# Minibinder mutations against an archaeal SWIM-type domain protein

The binder covers a patch of strands and adjoining loops on the SWIM-type domain-containing protein from a Thermoprotei archaeon. The strands offer mostly small or polar side chains, while one loop presents a histidine and a tyrosine side by side.

Target sequence, possibly one domain of the protein: MLKKKEESRVKRLLKACHILLEKPLELDEVVAAEAGLKLEYVKALRDALSDLRMLFPNKPKSWFIRAAVRSFYVKKVSKNHWTVQGIRILGDHYTEYHVTFNGEKYSCSCYVHLYGYTRRKRICTHIAAVMVNERILRKLGFKKFKKT

Starting minibinder, 67 residues: GDDYYDDYYDGEEERQRRRAGSPLGPEDLQRMQAFLRMMQQSPEFSQESVQHFQRSMQRQMDAARQQ

In silico complex, binder last:
């Protein structure tokens, strides 16, 4: 789980993502300054979230905010396998979540036990975070940059 | 949207707050083992990927034992 210093960074990212989704007319520069992000990253994040809203039109705004914050903590392990670091203030019980893609669907380690199966009809914000992160990387041309 | 199946967000956060830092329980181990089995049954996942998950599972269970 995250150290106290990292929890402060999570709170800043959370505030920035709230601005992104609650105040869509706000300048991208304000979001970038709050989060300590490059402007082009904020624009890519905004585009990725716009795409997810089209894919999942019934999810509440809070779901997208959580997905956006979690997207900063995605790491790619290999093709079709990612980890998402657990974030206690967002309600995570585990310190690390695993997201996989089997060619047809995503699965996450958070849903495996309920009712003896994964929750087939619902997509968690850990999966959504992977989708956001992958879309950002594609838009930026897989440029090497540090999300700090 | 109804979020009644998305209880890991609200339920997990509330559960962790009430457990006062309690370690992972048998249900968590069972969920992780089921996920491992799913990965092992799918040809898309390399041995390295499966081993990465196994190490993650072991680290989390080891950390829980320190409580």

At the start, binder L24, D28 and M32 gather around target H93 and Y94. Binder F35 lies across the strands, and helix 3 makes polar contacts with target H81, T95, E96 and H98. All structures and binding outcomes here are computed, and none is measured. Each variant is compared with its parent, the best design up to that point.

## E13->A and Q16->E

With E13->A and Q16->E in helix 1, predicted binding is essentially unchanged. In the parent, E13 only grazes target L90, and Q16 grazes target D92 and H93. Neither replacement holds a contact, and the binder shifts. These positions seem to have little to lose in this pose. The parent stays.

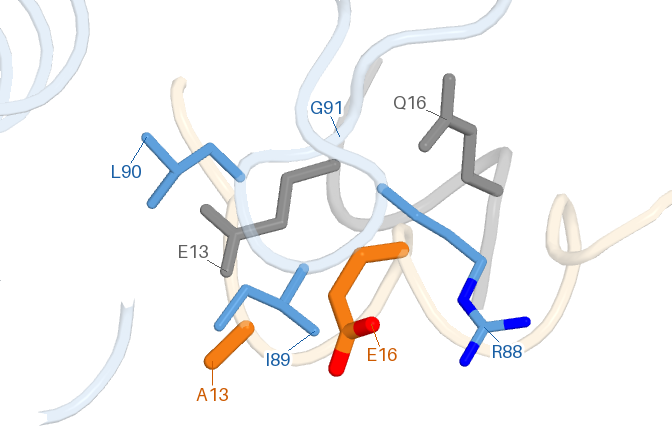
Q16->E and E13->A near target R88, I89, L90 and G91, with the parent laid onto the new pose, old side chains gray, new ones orange and target residues blue. Each close-up shows one of several predicted models, with close polar atoms joined by dashes; a bond that most other predictions lack is treated as absent in the text.

## D28->N and M32->Y

The helix 2 pair D28->N and M32->Y is expected to reduce affinity sharply. Binder D28 hydrogen-bonds to target H93 and Y94, and binder M32 rests against that same tyrosine. In the variant's shifted pose, the replacements merely brush target V112, H113 and L114. Losing the carboxylate or swapping a flexible chain for a bulky ring could each unseat the helix. Neither mutation is kept.

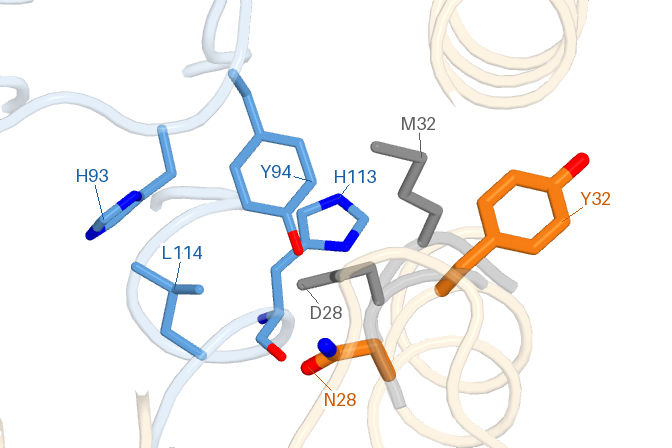
D28->N and M32->Y with target H93, Y94, H113 and L114.

## Q16->N and E44->R

Q16->N in helix 1 and E44->R in the loop after helix 2 leave predicted affinity about level. The pose shifts, but binder N16 remains marginal, just reaching target G91. Binder R44 lies against target N102 as the glutamate does and adds a hydrogen bond to its backbone, suggesting that this site accepts either charge. The parent is retained.

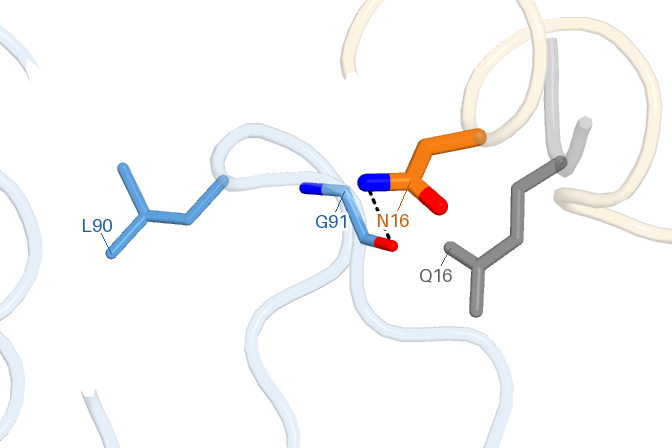
Q16->N near target L90 and G91, with the parent laid onto the new pose.

## D6->G and R31->H

Together, D6->G in the N-terminal loop and R31->H in helix 2 are predicted to boost binding. The glycine gives up only a glancing contact with target R122. Where binder R31 skims target Y94 and V112, H31 hydrogen-bonds to the V112 backbone and sits against target L114. The compact ring may fit this loop better than a long arginine, though the glycine could also contribute. Both mutations carry forward.

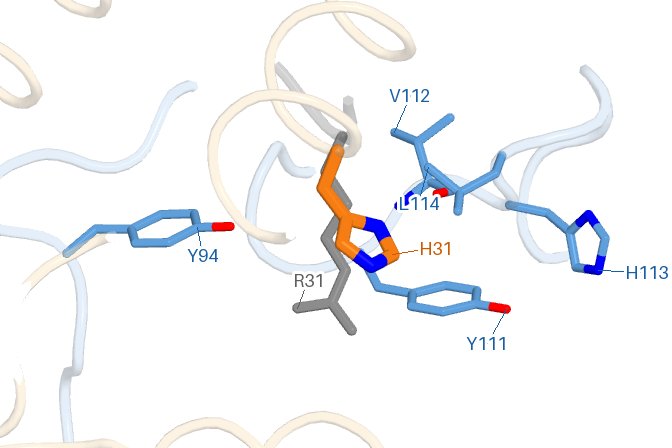
R31->H with target Y94, Y111, V112, H113 and L114.

## A20->M and D28->E

Predicted affinity falls steeply with A20->M, in the loop after helix 1, and D28->E in helix 2. In the parent, A20 lightly touches target G91 to H93, and D28 leans on target Y94. The variant cannot be placed reliably, so no new contacts explain the result, although both longer side chains might crowd this target loop. The pair is dropped.

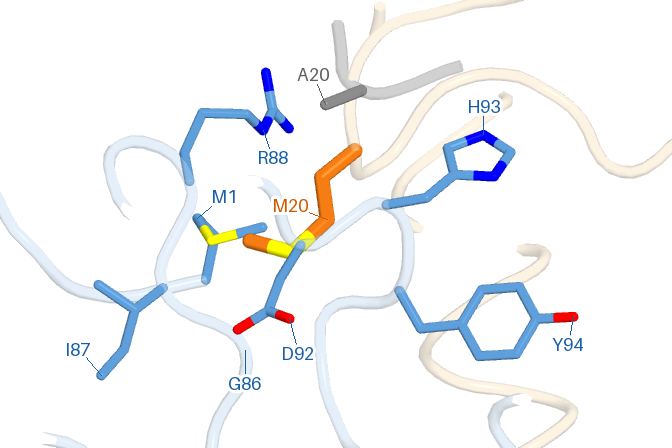
A20->M laid onto the parent's pose, near target residues including R88, D92, H93 and Y94.

## E12->D and R15->Y

The variant with E12->D and R15->Y, both in helix 1, is expected to be a stronger binder. The shorter acid trades contact with target Y111 for C124, and the tyrosine lightly meets target H93 and Y94, where the arginine has no lasting partner.

Nearby, binder Q16 gains hydrogen bonds to the backbone of target Y94 and C110, and binder D10 bonds to target W63. The benefit may therefore come from better seating of the helix as a whole. This becomes the parent.

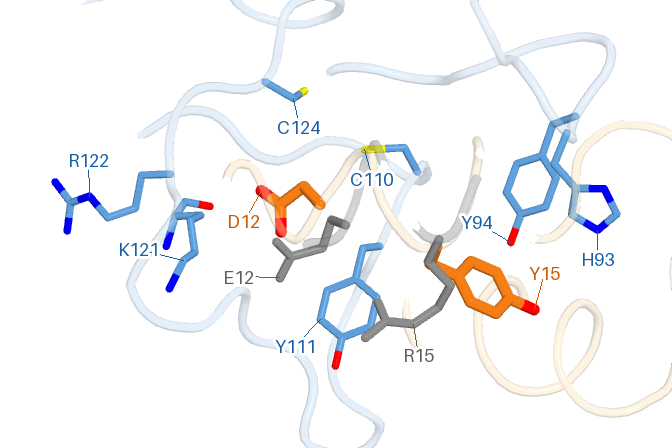
E12->D and R15->Y with target residues including H93, Y94, Y111 and C124.

## Q16->K and A20->K

Introducing Q16->K and A20->K is predicted to diminish binding greatly. Binder Q16 now nestles among target H93, Y94, Y97 and C110, hydrogen-bonding to each, while binder A20 rests on target G91. Neither lysine finds a stable partner, and the shifted binder loses the salt bridges from its E13 to target R66 and R70. Long cationic chains plausibly fit poorly in a snug site near arginines. The parent stands.

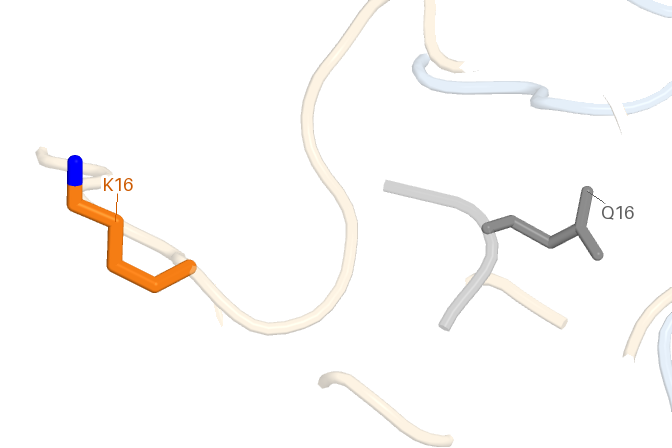
Q16->K with the parent laid onto the new pose and no target residue drawn.

## D3->N and M39->I

Predicted binding is reduced by D3->N near the N-terminus and M39->I in helix 2. Binder position 3 loses a faint contact with target S62. Binder M39 lies against target T100, which the shorter, branched isoleucine hardly reaches. Contacts from binder R17 and A20 to target G91 also disappear, so the cause may not be purely local. Neither mutation is adopted.

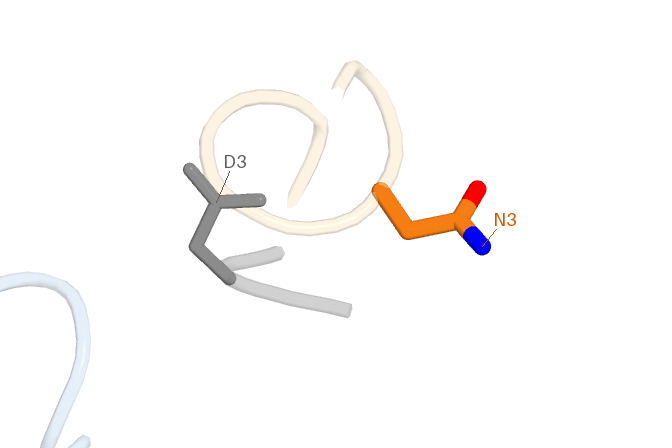
D3->N, shown without target residues, with the parent laid onto the new pose.

## A34->L and R37->F

A34->L and R37->F in helix 2 are expected to give a weaker binder. The parent's small A34 fits against target V112, whereas L34 only grazes target L114, hinting that the extra bulk does not fit there. Binder position 37 has no persistent contact before or after. Farther away, binder Q16 loses its hold on target Y94. The variant is set aside.

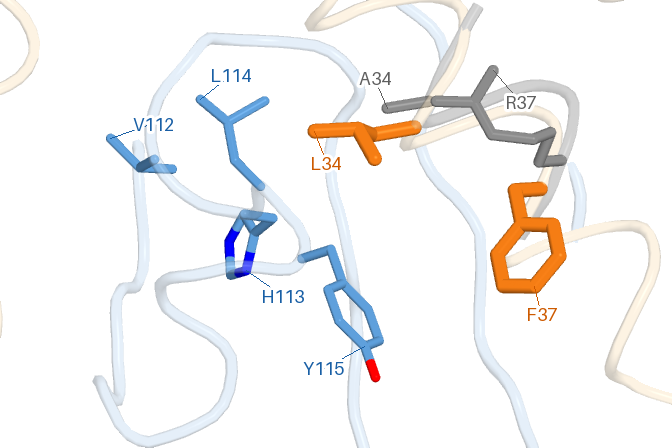
A34->L and R37->F with target V112, H113, L114 and Y115.

## D10->E and G21->K

With D10->E and G21->K in the loops flanking helix 1, predicted affinity falls a long way. Binder position 10 loses its hydrogen bond to target W63, and position 21 its light touch on target R88. As the pose shifts, binder E13 parts from target R70, C124 and T125. The longer acid, the loss of glycine's flexibility or a positive charge near an arginine might each displace helix 1. The parent remains.

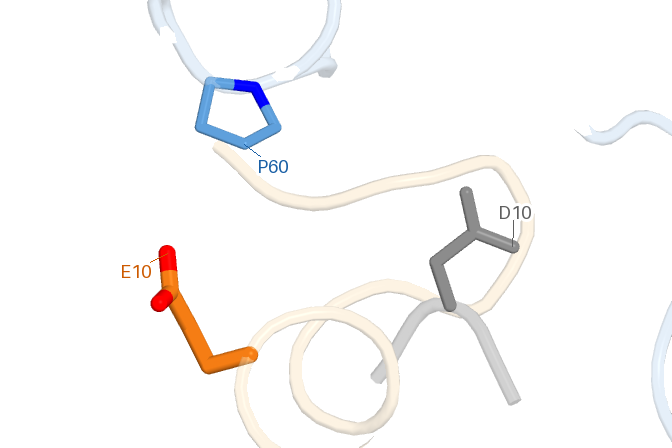
D10->E near target P60, with the parent laid onto the new pose.

## F35->M and S42->N

F35->M in helix 2 and S42->N in the following loop are expected to reduce affinity severely. The ring of binder F35 spans target H98, T100, S107 to S109 and V112, while methionine retains only T100 and S109. Binder position 42 stays at the fringe of target N102 either way. Loss of the broad aromatic face is the likelier cause, though it is not tested alone. Both are discarded.

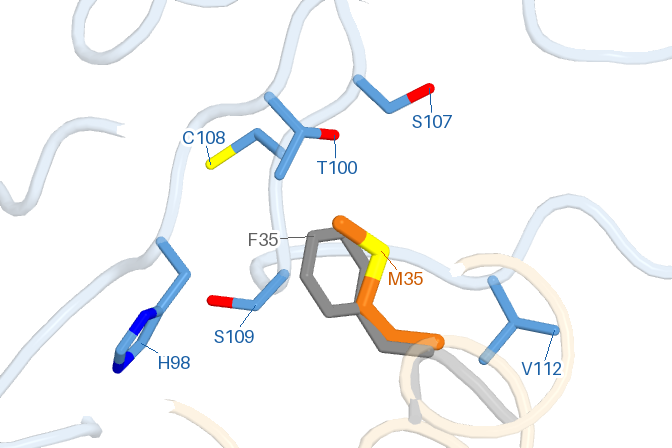
F35->M with target H98, T100, S107, C108, S109 and V112.

## Q16->L and H31->I

Combining Q16->L with H31->I is expected to make a much weaker binder. Leucine cannot form the side-chain hydrogen bonds that tie binder Q16 to target H93, Y94, Y97 and C110, and it only skims target G91. Binder position 31 keeps a contact, moving from target L114 to V112. This points toward a need for polar atoms at binder position 16. The parent is kept.

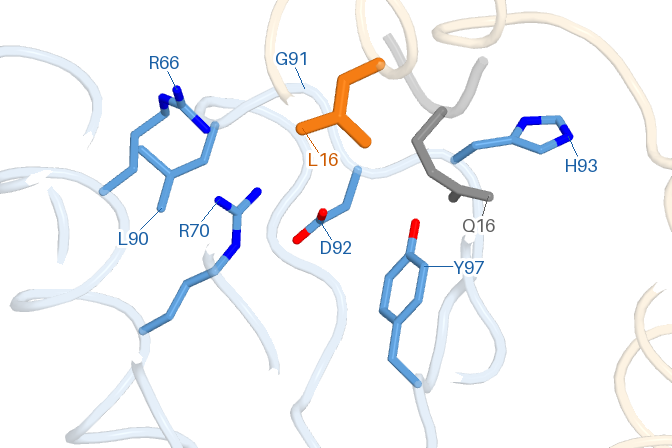
Q16->L with target residues including R66, R70, G91, H93 and Y97.

## Q16->H and F45->Y

Predicted affinity rises with Q16->H in helix 1 and F45->Y in the loop before helix 3. Binder H16 occupies the glutamine's site, keeping hydrogen bonds to target Y97 and the C110 backbone while setting a ring among aromatic neighbours. Binder Y45 preserves the packing against target T100, F101 and N102 and adds a hydrogen bond to T100. Either could supply the gain, which comes despite losing the bond from binder D10 to target W63. Both carry forward.

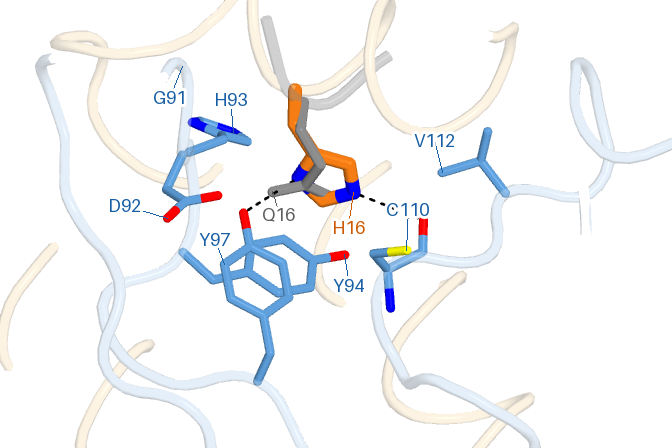
Q16->H with target residues including H93, Y94, Y97 and C110.

## H16->Q and H31->E

The reversion H16->Q, paired with H31->E, is predicted to diminish binding. Binder Q16 still bonds to target Y97 and touches C110, but lacks the histidine's packing against target H93 and Y94. Binder E31 keeps contact with target V112 and gains a hydrogen bond to Y94. Binder D12 and Y15 both release target V112, so a looser helix 1 may outweigh that new bond. Both histidines stay.

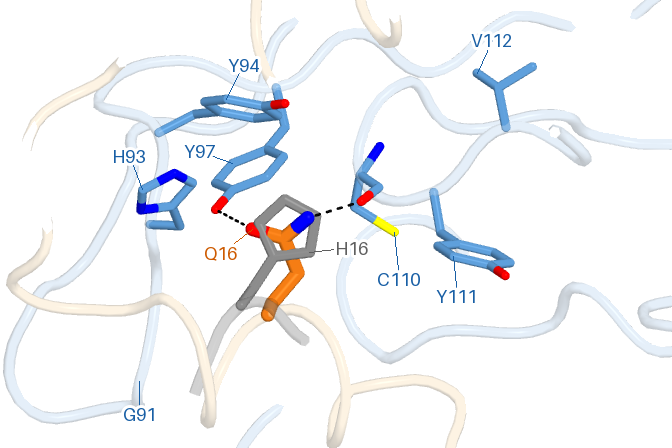
H16->Q with target residues including H93, Y94, Y97, C110 and V112.

## L24->K and F35->M

Predicted binding is greatly reduced with L24->K, in the loop before helix 2, and F35->M. The parent's L24 covers target H93 and Y94, and its F35 covers the strands around target H98 and T100. No dependable pose emerges for the variant, so damage to these packing sites is only an inference. The pair is not taken forward.

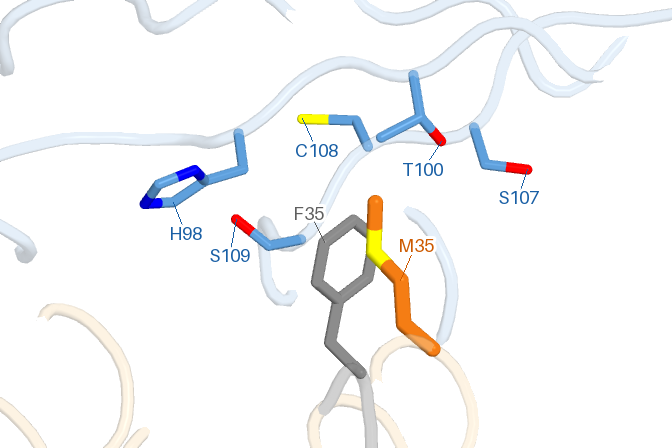
F35->M with target H98, T100, S107, C108 and S109.

## R17->T and L24->K

R17->T in helix 1, together with L24->K, is expected to reduce affinity substantially. Binder R17 lies against target G91 and shares a backbone hydrogen bond with it, while binder L24 meets target H93 and Y94. The variant binds in a different pose, with neither new residue steadily engaged. Lysine probably substitutes poorly for leucine against these rings, although it is never tested alone. The parent is retained.

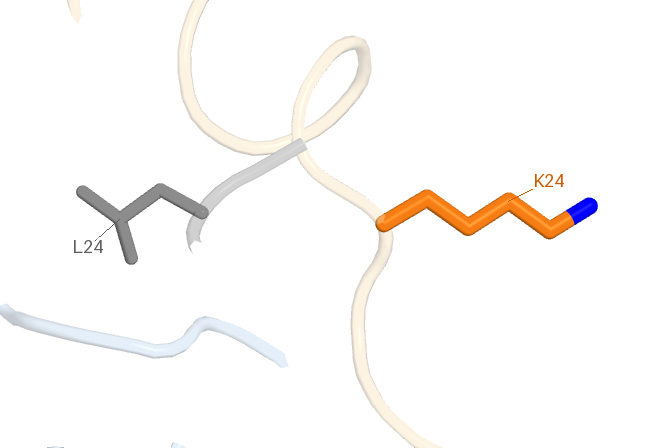
L24->K with the parent laid onto the new pose, drawn without target residues.

## The resulting design

The best design overall carries D6->G, E12->D, R15->Y, Q16->H, R31->H and F45->Y. It is expected to be a much stronger binder than the start, and its interface is predicted with confidence.

Final sequence: GDDYYGDYYDGDEEYHRRRAGSPLGPEDLQHMQAFLRMMQQSPEYSQESVQHFQRSMQRQMDAARQQ

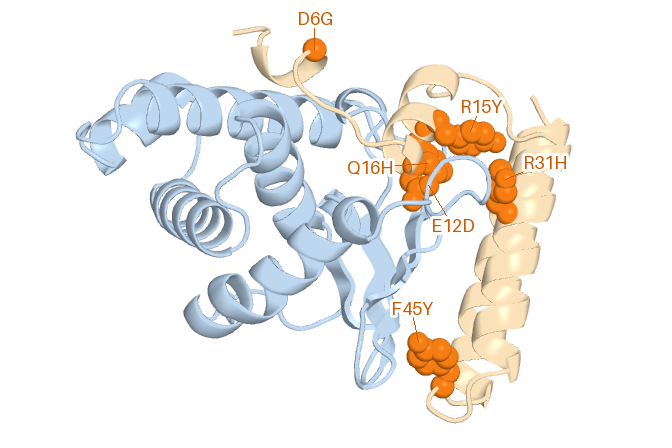
The final complex, with the target pale blue, the binder pale orange and side chains that differ from the start as orange spheres.

## What this target wants from a binder

Because the mutations come in pairs, preferences at single positions are inferences. In binder helix 1, the predictions favor a hydrogen-bonding side chain at 16, histidine or glutamine, facing target Y97 and C110. Alongside it, binder D12 bonds to the target V112 backbone, and the acidic E13 pairs with target R66 and R70.

Around target H93 and Y94, the favored binder has hydrophobic L24 and M32 with a short acid at 28. Small A20, G21 and A34 and the compact H31 line the neighbouring target loops. Over the strands, the predictions favor aromatic rings at binder 35 and 45 and methionine at 39. Binder helix 3, never mutated here, adds polar contacts through S49, S56, R59 and Q60, while position 44 appears to tolerate either charge.

The predictions argue against lysine or leucine at binder 16 once helix 1 is seated, lysine at 20, 21 or 24, and extra bulk at 20, 32 or 34. They also disfavor methionine at 35 and even the conservative replacements asparagine and glutamate at 28.